Researcher: An arginine sits beside a phenylalanine and a leucine on one strand of our target, a bacterial cupin domain-containing protein. The target sequence is: MKAPDNAPKGVIPFDHARVVRYAEASRFLWGDEKSGRVADVIYGRNEKIGTLIYKLKPGGFFRSSDTWKSIYDQHRYYYVVQGELTVQDPESGDIAVATTGQAIHWRGAKWHFGYNFTSQEAIVLDWYAPQERPPQVSEIEFGATKPRFERGIPGRSEYLGRWPDALIESRKEAHRSGGISTLTLADALHFVHGETHPVRESIFVSSQELTAGVVSLGASARSEDRSHPSDKVIFNLTGRLHVYLPQTFDWFELDPWDLLYLPPGTPHQYWNYTAGLVTFAFMVVPSYA

The starting minibinder, of 89 residues, is: SFVQELDAQGGNWVHVELSEGWQAIVFPRSRRIVVIDPDGDEYLYEYTPESDALVAELTDMVSGIDDISRIEPVVDELLERNPLVARRR

Computed backbone of the complex, before any changes:
């Protein structure tokens, strides 16, 4: 799917350590009446990683139309900042639902339709990393999708009458194939560190392609030095975050919904100078360590 | 193209596809608007600080996913208030 040939292709480039504030991000109204419309707030990208948030009105959606195709050669990580999001792969029949603080992830190019089945505006952090395109992805039309659970015996789902075993197996299969699946804090891998004041790091996904999660800093907490051989983005969720770069003596301050990009090999520390909790989302591409 | 030149200067932008294949792209850093017709011809406008409030309103409407029928009149007003300074095929 592409914008018209003359459309801006540049956003703030991710080529040095920097903050991109929410007000500085670009705005793009994606889609048409048939595909549905999404308001994108585009922070930046480079060849390895891209960052935006998008918004869906209550009852809004995005699918595909003749002009707007919701499929890209990318690994995708959606983190729900506000509200609820339903994502459907119309080719496979996979469906995932995430609420505030949960994420949806899939590997590789997949058709993905999104829906806001609530009375609140949905706000979703959308992080992506490029993928080598698979040889073929089927073209689809509206209404061609069949629900996975309705295959087989007429009037019955392969899951109905076999709950919960059939549901569990369906979710395991989606996960194994890199399909659309929901990630929750309860199922994340957790680390607690910070000898004087606690820092909790929660990894929602760690694969060959990306690692993403959430960090919480208690009042006055700071992390140890860390560095990744990889591009990193930090999206602030709650409180005022400071990030210190000990190699260059730079300090960055993020308010909620501000983004920080860090290039590979950048030593950094998280700091919470406030009396309240600071939380933020992060992603590294490809390797955490 | 004007879009490519302005895009290369950096900064944020607001992009909306209008009815009948027209597009509007606002570059607030340089106070420029590029309008693109269905054939791809570009029309470059300059605006002054007096139009900053209307540009802010447009930005909010795009972010709020307002109907094109509500967005288009705001773009039209920006173009009526401000000079066309160049055209490119």
């Amino acid at each position: 799917m592409k914008a018209p040939d003359n459309a801006p292709k540049g956003v703030i480039p991710f080529d040095h350590a920097r903050v991109v504030r929410y007000a500085e991000a670009s705005r793009f109204l994606w889609g048409d009446e048939k595909s549905g419309r999404v308001a994108d707030v585009i922070y930046g990208r480079n060849e390895k990683i891209g960052t935006l948030i998008y918004k869906l009105k209550p009852g809004g959606f995005f699918r595909s139309s003749d002009t707007w195709k919701s499929i890209y050669d990318q690994h995708r990580y959606y983190y729900v900042v506000q509200g609820e999001l339903t994502v459907q792969d119309p080719e496979s029949g996979d469906i995932a639902v995430a609420t505030t603080g949960q994420a949806i992830h899939w590997r590789g190019a997949k058709w993905h339709f999104g829906y806001n089945f609530t009375s609140q505006e949905a706000i979703v952090l959308d992080w992506y990393a490029p993928q080598e395109r698979p040889p073929q992805v089927s073209e689809i039309e509206f209404g061609a999708t069949k629900p996975r659970f309705e295959r087989g015996i007429p009037g019955r789902s392969e899951y109905l009458g076999r709950w919960p075993d059939a549901l569990i197996e369906s979710r395991k299969e989606a996960h194994r194939s890199g399909g659309i699946s929901t990630l929750t804090l309860a199922d994340a891998l957790h680390f607690v560190h910070g000898e004087t004041h606690p820092v909790r790091e929660s990894i929602f996904v760690s694969s060959q392609e990306l690692t993403a999660g959430v960090v919480s800093l208690g009042a006055s907490a700071r992390s140890e030095d860390r560095s990744h051989p990889s591009d990193k983005v930090i999206f602030n969720l709650t409180g005022r975050l400071h990030v210190y770069l000990p190699q260059t003596f730079d300090w960055f301050e993020l308010d909620p919904w501000d983004l920080l990009y860090l290039p590979p090999g950048t030593p950094h520390q998280y700091w919470n100078y406030t009396a309240g909790l600071v939380t933020f989302a992060f992603m590294v591409v490809p390797s955490y360590a | 193209s004007f879009v490519q030149e302005l895009d290369a200067q950096g900064g944020n932008w607001v992009h909306v596809e209008l009815s009948e294949g027209w597009q509007a792209i606002v570059f607030p850093r340089s106070r420029r608007i590029v309008v693109i017709d269905p054939d791809g011809d570009e029309y470059l406008y300059e605006y002054t600080p007096e139009s900053d409030a209307l540009v802010a309103e447009l930005t909010d409407m795009v972010s709020g996913i307002d109907d094109i029928s509500r967005i288009e009149p705001v773009v039209d007003e920006l173009l009526e208030r401000n000079p066309l300074v160049a055209r490119r095929r």

Modeller: Its first strand pairs with the target's at Arg27 and Leu29. All structures and outcomes here are computed, so experiments could tell a different story.

Researcher: Binder Glu17, on that strand, grazes target Trp68, Glu42 has no steady partner, and helical Ile68 rests on target Arg37. Would I regret ordering Glu17Phe/Glu42Asp/Ile68Thr?

Modeller: Probably; predicted binding gets worse. No reliable pose emerges, so contacts cannot tell us why.

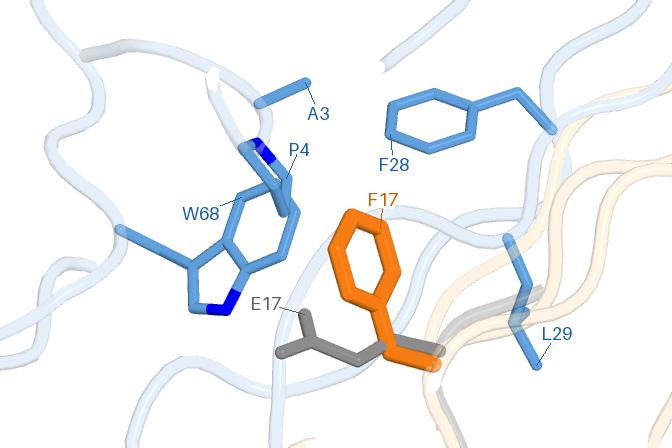
Glu17Phe overlaid on the earlier pose near target Phe28, Leu29 and Trp68, with old side chains gray, new ones orange and target residues blue. The close-ups each come from a single predicted structure, whose polar contacts are dashed; only those that persist from model to model count as bonds in the text.

Researcher: Binder Val62, in the second helix, touches target Leu29. Loop residue Ile65 lies against the target's Leu29, Arg37 to Ala39, Leu56 and Lys57. Which way would Val62Met/Ile65Val move binding?

Modeller: Sharply downward in the prediction, with no trustworthy pose. Lengthening one side chain and shortening the other may spoil a close fit around target Leu29.

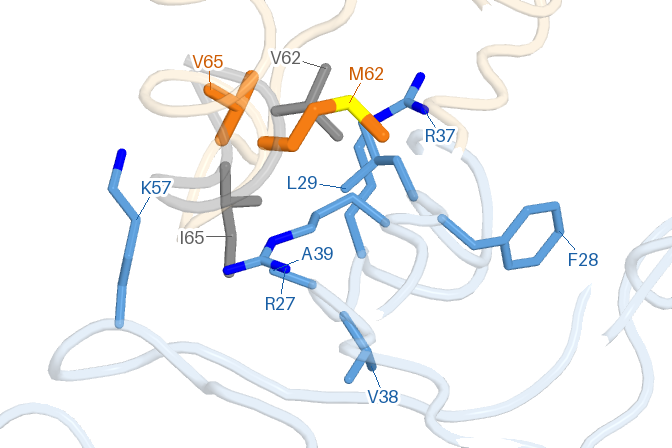
Val62Met and Ile65Val near target Leu29, Ala39 and Lys57.

Researcher: Binder Asp7, in the first helix, hydrogen-bonds to the backbone of target Lys9 and Gly10. Strand residue His15 touches target Ala7, Pro8 and Phe28, and helical Ser63 hydrogen-bonds to target Arg27. Does Asp7Ser/His15Gln/Ser63Asp reduce binding?

Modeller: No, it greatly increases predicted binding, and this becomes the parent sequence. Ser7 bonds to the target backbone at Val11, Gln15 does so at Lys9, and Asp63 forms salt bridges with target Arg27 and Lys55. An acid between two positive groups plausibly helps, though the changes share the credit.

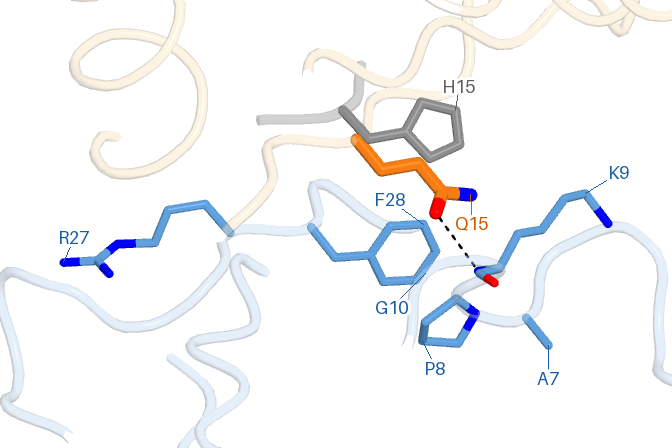
His15Gln near target Pro8, Lys9 and Phe28.

Researcher: Binder Gln15 now holds the target's Lys9 backbone, while Ile36, on the third strand, leans on that lysine. Does Gln15Leu/Ile36Asp strengthen binding?

Modeller: No, modelled binding weakens. Leu15 keeps the strand pairing but has no amide for the side-chain hydrogen bond, and Asp36 finds no lasting partner. A looser hold on the target's N-terminal loop may be the cost.

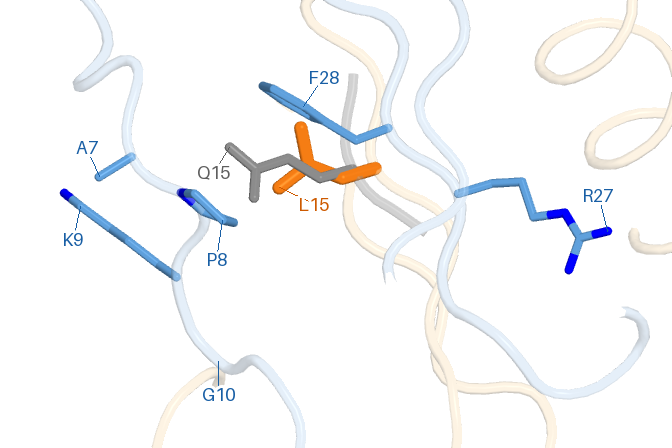
Gln15Leu near target Pro8, Lys9 and Phe28.

Researcher: Trp13, on the binder's pairing strand, touches target Gly10, Ser26 and Ile42, and its side chain hydrogen-bonds to Ser26. I claim Trp13Phe beats the parent sequence. Agree?

Modeller: Agree, it is predicted to bind better, and we carry it forward. Phe13 gives up that bond and the Ile42 contact, but keeps the backbone pairing and adds target Pro8 and Val11. The smaller ring probably fits better against the loop.

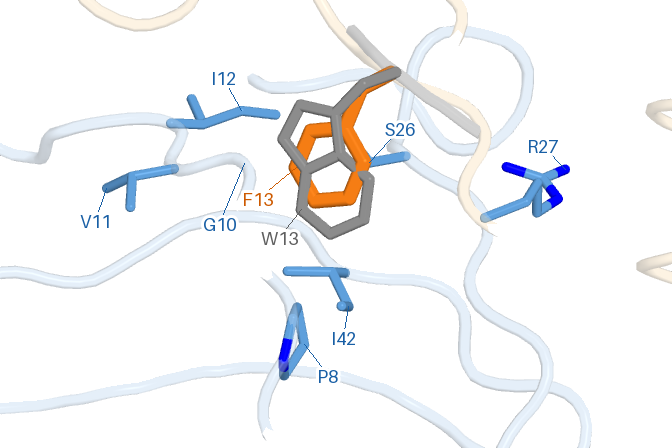
Trp13Phe among target Pro8, Gly10, Val11 and Ser26.

Researcher: Binder Val3, in the first helix, touches target Lys9, and Ile68 touches target Arg37. Say we engineer in Val3Tyr/Ile68Asp. Gain, loss or no real change?

Modeller: A predicted loss. Tyr3 still meets target Lys9 and Asp68 gains a salt bridge to Arg37, but binder Val16 leaves target Leu29. An exposed charge pair may not repay lost nonpolar packing.

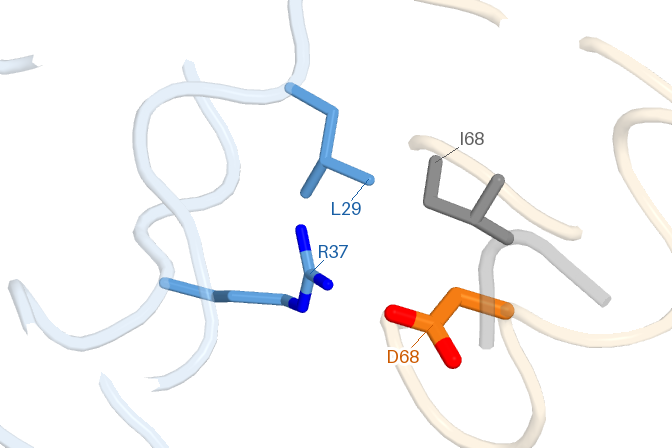
Ile68Asp near target Leu29 and Arg37, with the old binder overlaid on the new pose.

Researcher: Binder Asp66, in a loop, only brushes target Leu29. Is Asp66Pro an order I'd regret?

Modeller: Probably; computed binding drops. Pro66 settles on target Leu29, but binder Val16 and Ile65 both come off it. Proline's rigid backbone may reshape the loop at its neighbours' expense.

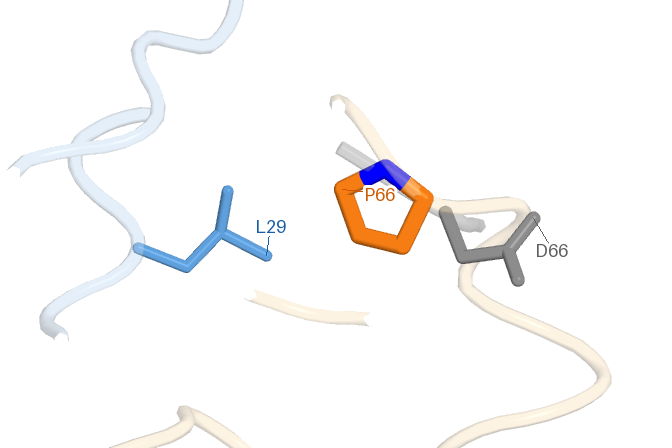
Asp66Pro beside target Leu29.

Researcher: Binder Ile65 spans target Leu29, Arg37 to Ala39 and Lys57, with a backbone hydrogen bond to Lys57. Helical Ile71 hardly reaches that leucine. Where would Ile65Trp/Ile71Tyr take binding?

Modeller: Far downward, the prediction says. Trp65 shifts toward target Lys55, Leu56 and Glu121, losing Leu29, Arg37 and the backbone bond. Tyr71 reaches target Leu29, but binder Val16 leaves it. The indole seems too bulky for the isoleucine's place.

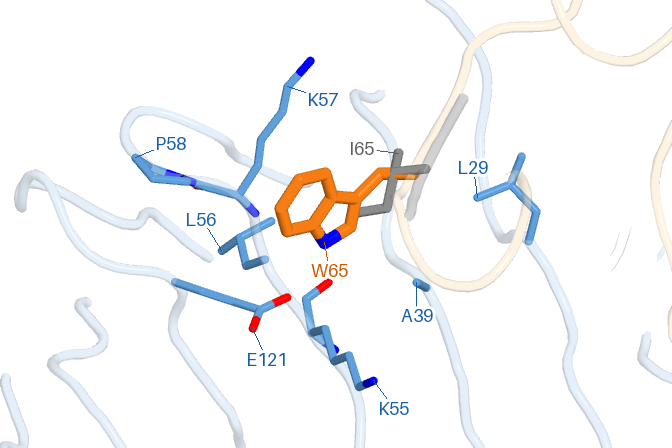
Ile65Trp near target Ala39, Lys55, Lys57 and Glu121.

Researcher: Binder Phe13 contacts target Pro8, Gly10, Val11 and Ser26, while Gln15 contacts target Pro8, Lys9 and Phe28. Does Phe13Val/Gln15Arg reduce binding?

Modeller: Yes, heavily in the model. Strand pairing survives, but Val13 packs against only target Gly10, and Arg15 only Phe28. Valine is probably too short to replace the ring, and arginine loses the bond to the target's Lys9 backbone.

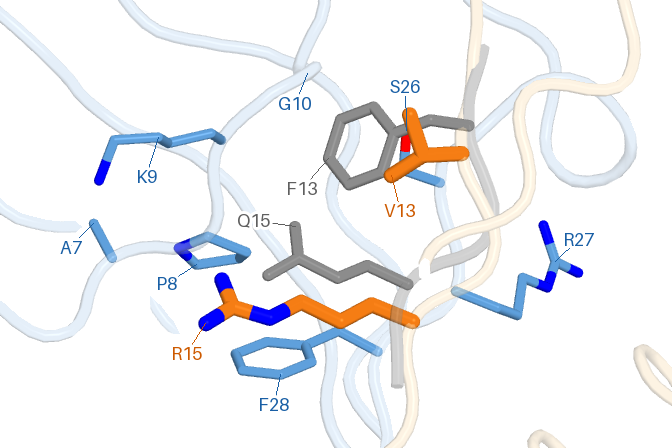
Phe13Val and Gln15Arg near target Pro8, Gly10 and Phe28.

Researcher: Binder Gly10, in a loop, skims target Ile12, Gln15 bonds to target Lys9, and Ile68 rests on target Arg37. Does Gly10Pro/Gln15Arg/Ile68Glu strengthen binding?

Modeller: No, predicted binding is much weaker. Pro10 makes no stable contact, Glu68 touches target Arg37 without a salt bridge, and Arg15 again lets go of target Pro8 and Lys9. That repeat casts suspicion on the arginine without isolating it.

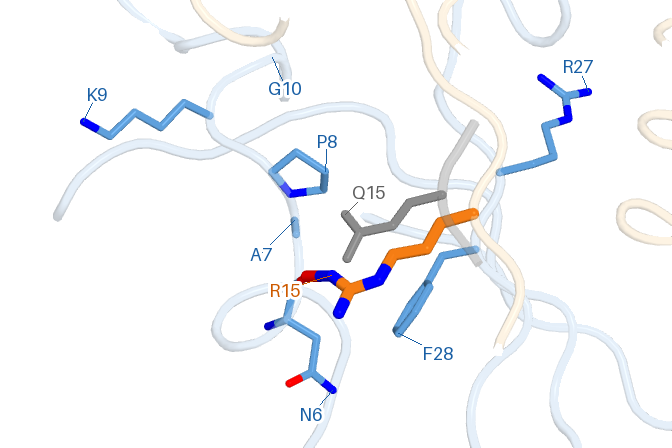
Gln15Arg near target Pro8, Lys9 and Phe28.

Researcher: Binder Val3 and Gln15 both engage target Lys9, and Asp63 bridges target Arg27 and Lys55. My claim is that Val3Ala/Gln15His/Asp63Ser binds better. Do you agree?

Modeller: Disagree; it is expected to bind far worse. Ala3 and His15 both lose target Lys9, and Ser63 offers only hydrogen bonds in place of the salt bridges. Two of these changes restore starting residues, which supports the value of Gln15 and Asp63 as a pair.

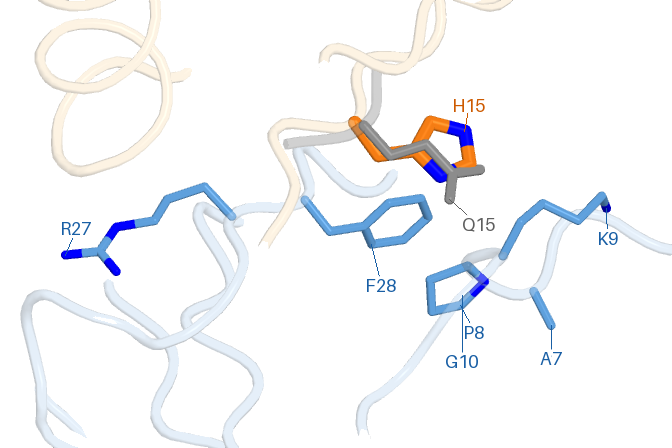
Gln15His near target Pro8, Lys9 and Phe28.

Researcher: Binder Phe13 and Gln15 pair through their backbones with target Arg27 and Leu29, and Val16 sits against Leu29. Suppose we build Phe13Leu/Gln15Glu/Val16Trp. Gain, loss or neither?

Modeller: A large predicted loss. Leu13 and Glu15 still touch the target, and Glu15 bonds to its Lys9 backbone, but their strand pairing disappears. Trp16 scarcely meets target Leu29. Together the changes appear to pull the strands apart.

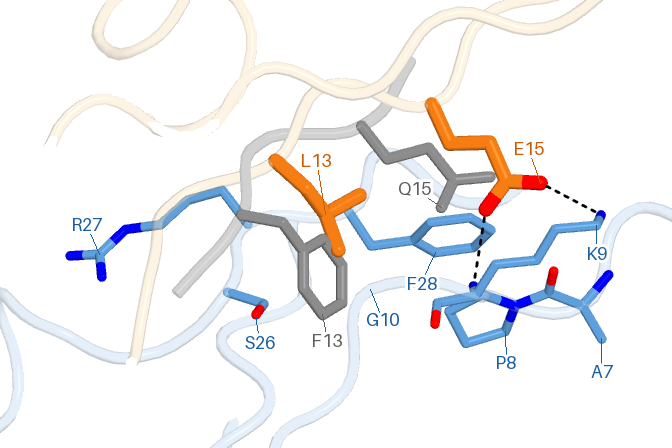
Phe13Leu and Gln15Glu near target Lys9, Ser26, Arg27 and Phe28.

Researcher: Binder Val62 lies on target Arg27, Phe28 and Leu29, and Ile65 covers that leucine and Ala39. Would I be sorry to order Val62Asp/Ile65Thr?

Modeller: Probably; predicted binding gets much worse, and no dependable pose is found. Polar groups are costly to bury, which may explain the result on this largely nonpolar patch.

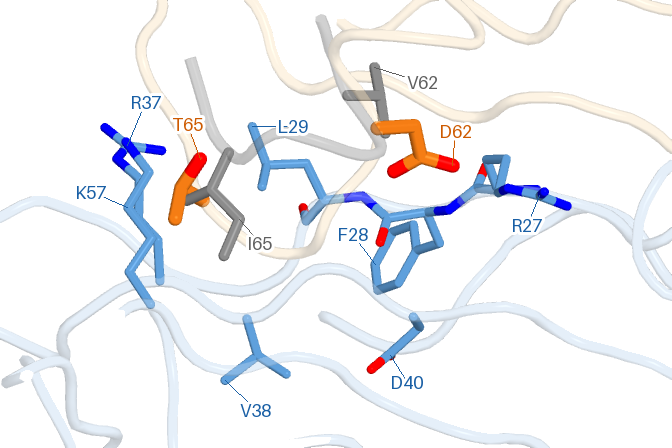
Val62Asp and Ile65Thr overlaid on the earlier pose near target Arg27, Leu29 and Val38.

Researcher: Binder Phe13 sits between the target's N-terminal loop and Ser26, while helical Thr59 just grazes target Arg27. In what direction, if any, would Phe13Gln/Thr59Asp move binding?

Modeller: Steeply downward, as modelled. Gln13 bonds to the target's Gly10 backbone but loses Pro8, Val11 and Ser26, and Asp59 forms no salt bridge. One hydrogen bond seems a poor trade for the ring's packing.

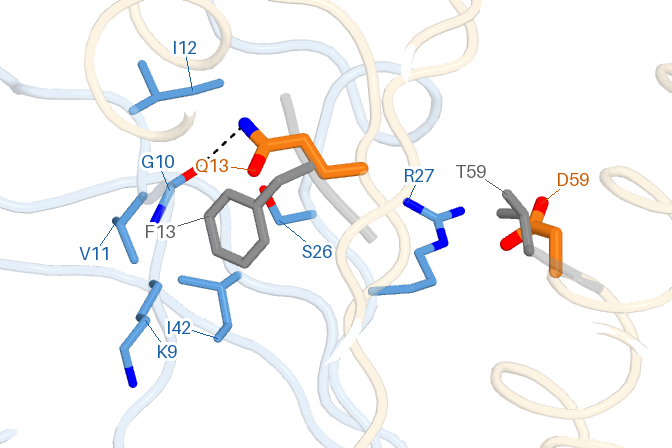
Phe13Gln and Thr59Asp near target Gly10, Ser26 and Arg27.

Researcher: Binder Ser7 and Ile71 lightly touch target Gly10 and Leu29 respectively, and Val62 sits against target Arg27 to Leu29. Does Ser7Trp/Val62Phe/Ile71Leu cut binding?

Modeller: Yes, predicted binding falls a long way, leaving no convincing pose. Crowding by the new rings is plausible, but there are no contacts to confirm it.

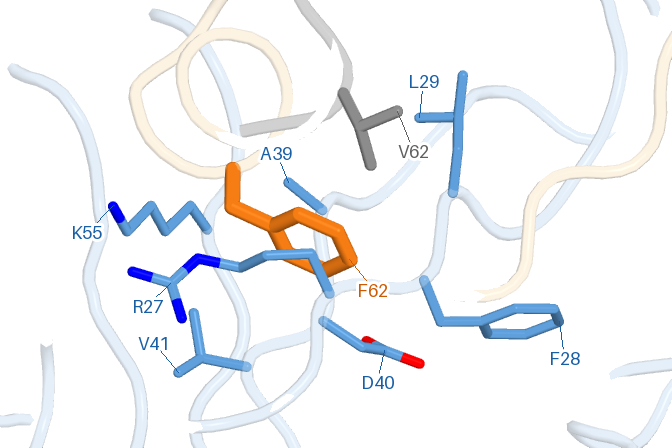
Val62Phe overlaid on the earlier pose near target Arg27, Phe28 and Leu29.

Researcher: Binder Asn12, in the loop before the pairing strand, touches target Glu24 and Ser26 and bonds to the Glu24 backbone. Helical Pro73 has no regular partner. Does Asn12Pro/Pro73Ala strengthen binding?

Modeller: Yes, it strengthens predicted binding and becomes the parent sequence. Pro12 only brushes target Glu24 to Ser26, and Ala73 stays clear, so contacts don't explain it. Proline might stiffen the loop, or alanine steady the helix.

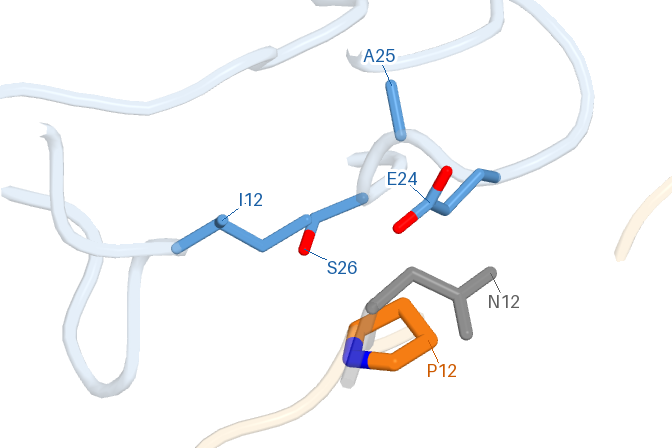
Asn12Pro near target Glu24, Ala25 and Ser26.

Researcher: Binder Phe13 now touches target Pro8, Lys9, Gly10, Ser26 and Ile42. I claim Phe13Lys is the better binder. Agree or disagree?

Modeller: Disagree; it is predicted to bind worse. Lys13 hydrogen-bonds to target Gly10 and Ser26 but loses Pro8, Lys9 and Ile42. This lone change suggests that broad nonpolar packing matters more here than polar bonds.

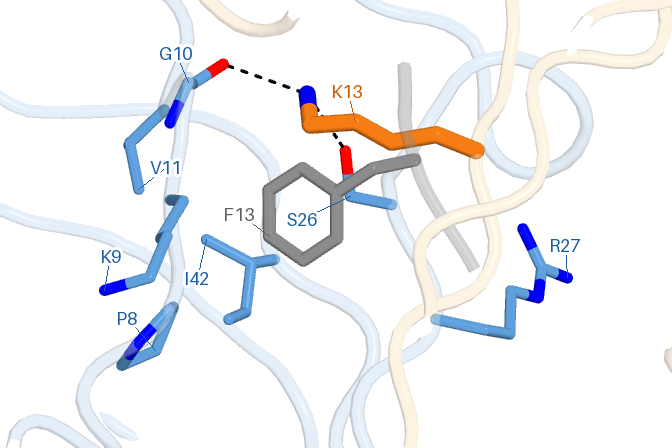
Phe13Lys near target Pro8, Gly10, Ser26 and Ile42.

Researcher: Which design comes out best overall?

Modeller: The one carrying Asp7Ser/Asn12Pro/Trp13Phe/His15Gln/Ser63Asp/Pro73Ala, with a confidently modelled interface and far better predicted binding than the start. Its sequence is: SFVQELSAQGGPFVQVELSEGWQAIVFPRSRRIVVIDPDGDEYLYEYTPESDALVAELTDMVDGIDDISRIEAVVDELLERNPLVARRR

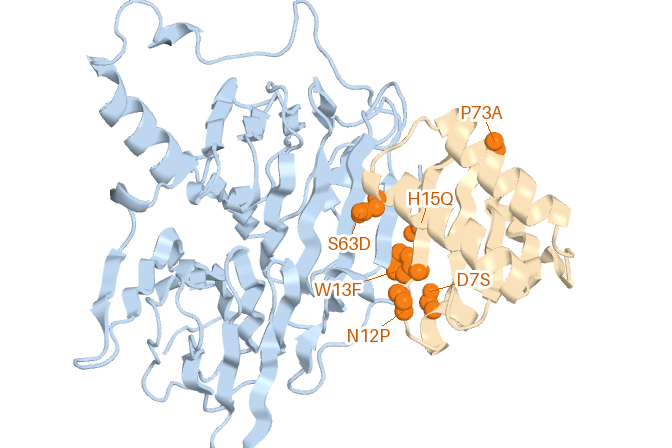
The final complex, with the target pale blue, the binder pale orange and side chains that differ from the start as orange spheres.

Researcher: So what does this target want from a binder?

Modeller: The predictions favor a strand paired with target Arg27 and Leu29, carrying phenylalanine at binder position 13 against the target's N-terminal loop and glutamine at 15 beside its Phe28. They favor aspartate at binder 63, between target Arg27 and Lys55. Compact nonpolar side chains, binder Val16, Val62 and Ile65, surround target Leu29, with Ile68 on target Arg37.

They disfavor resizing that cluster or making it polar, putting proline at binder 66, and replacing the ring at 13 with an aliphatic or polar side chain. Only the preferences at 13 and 66 rest on single changes; the others are inferred from combinations.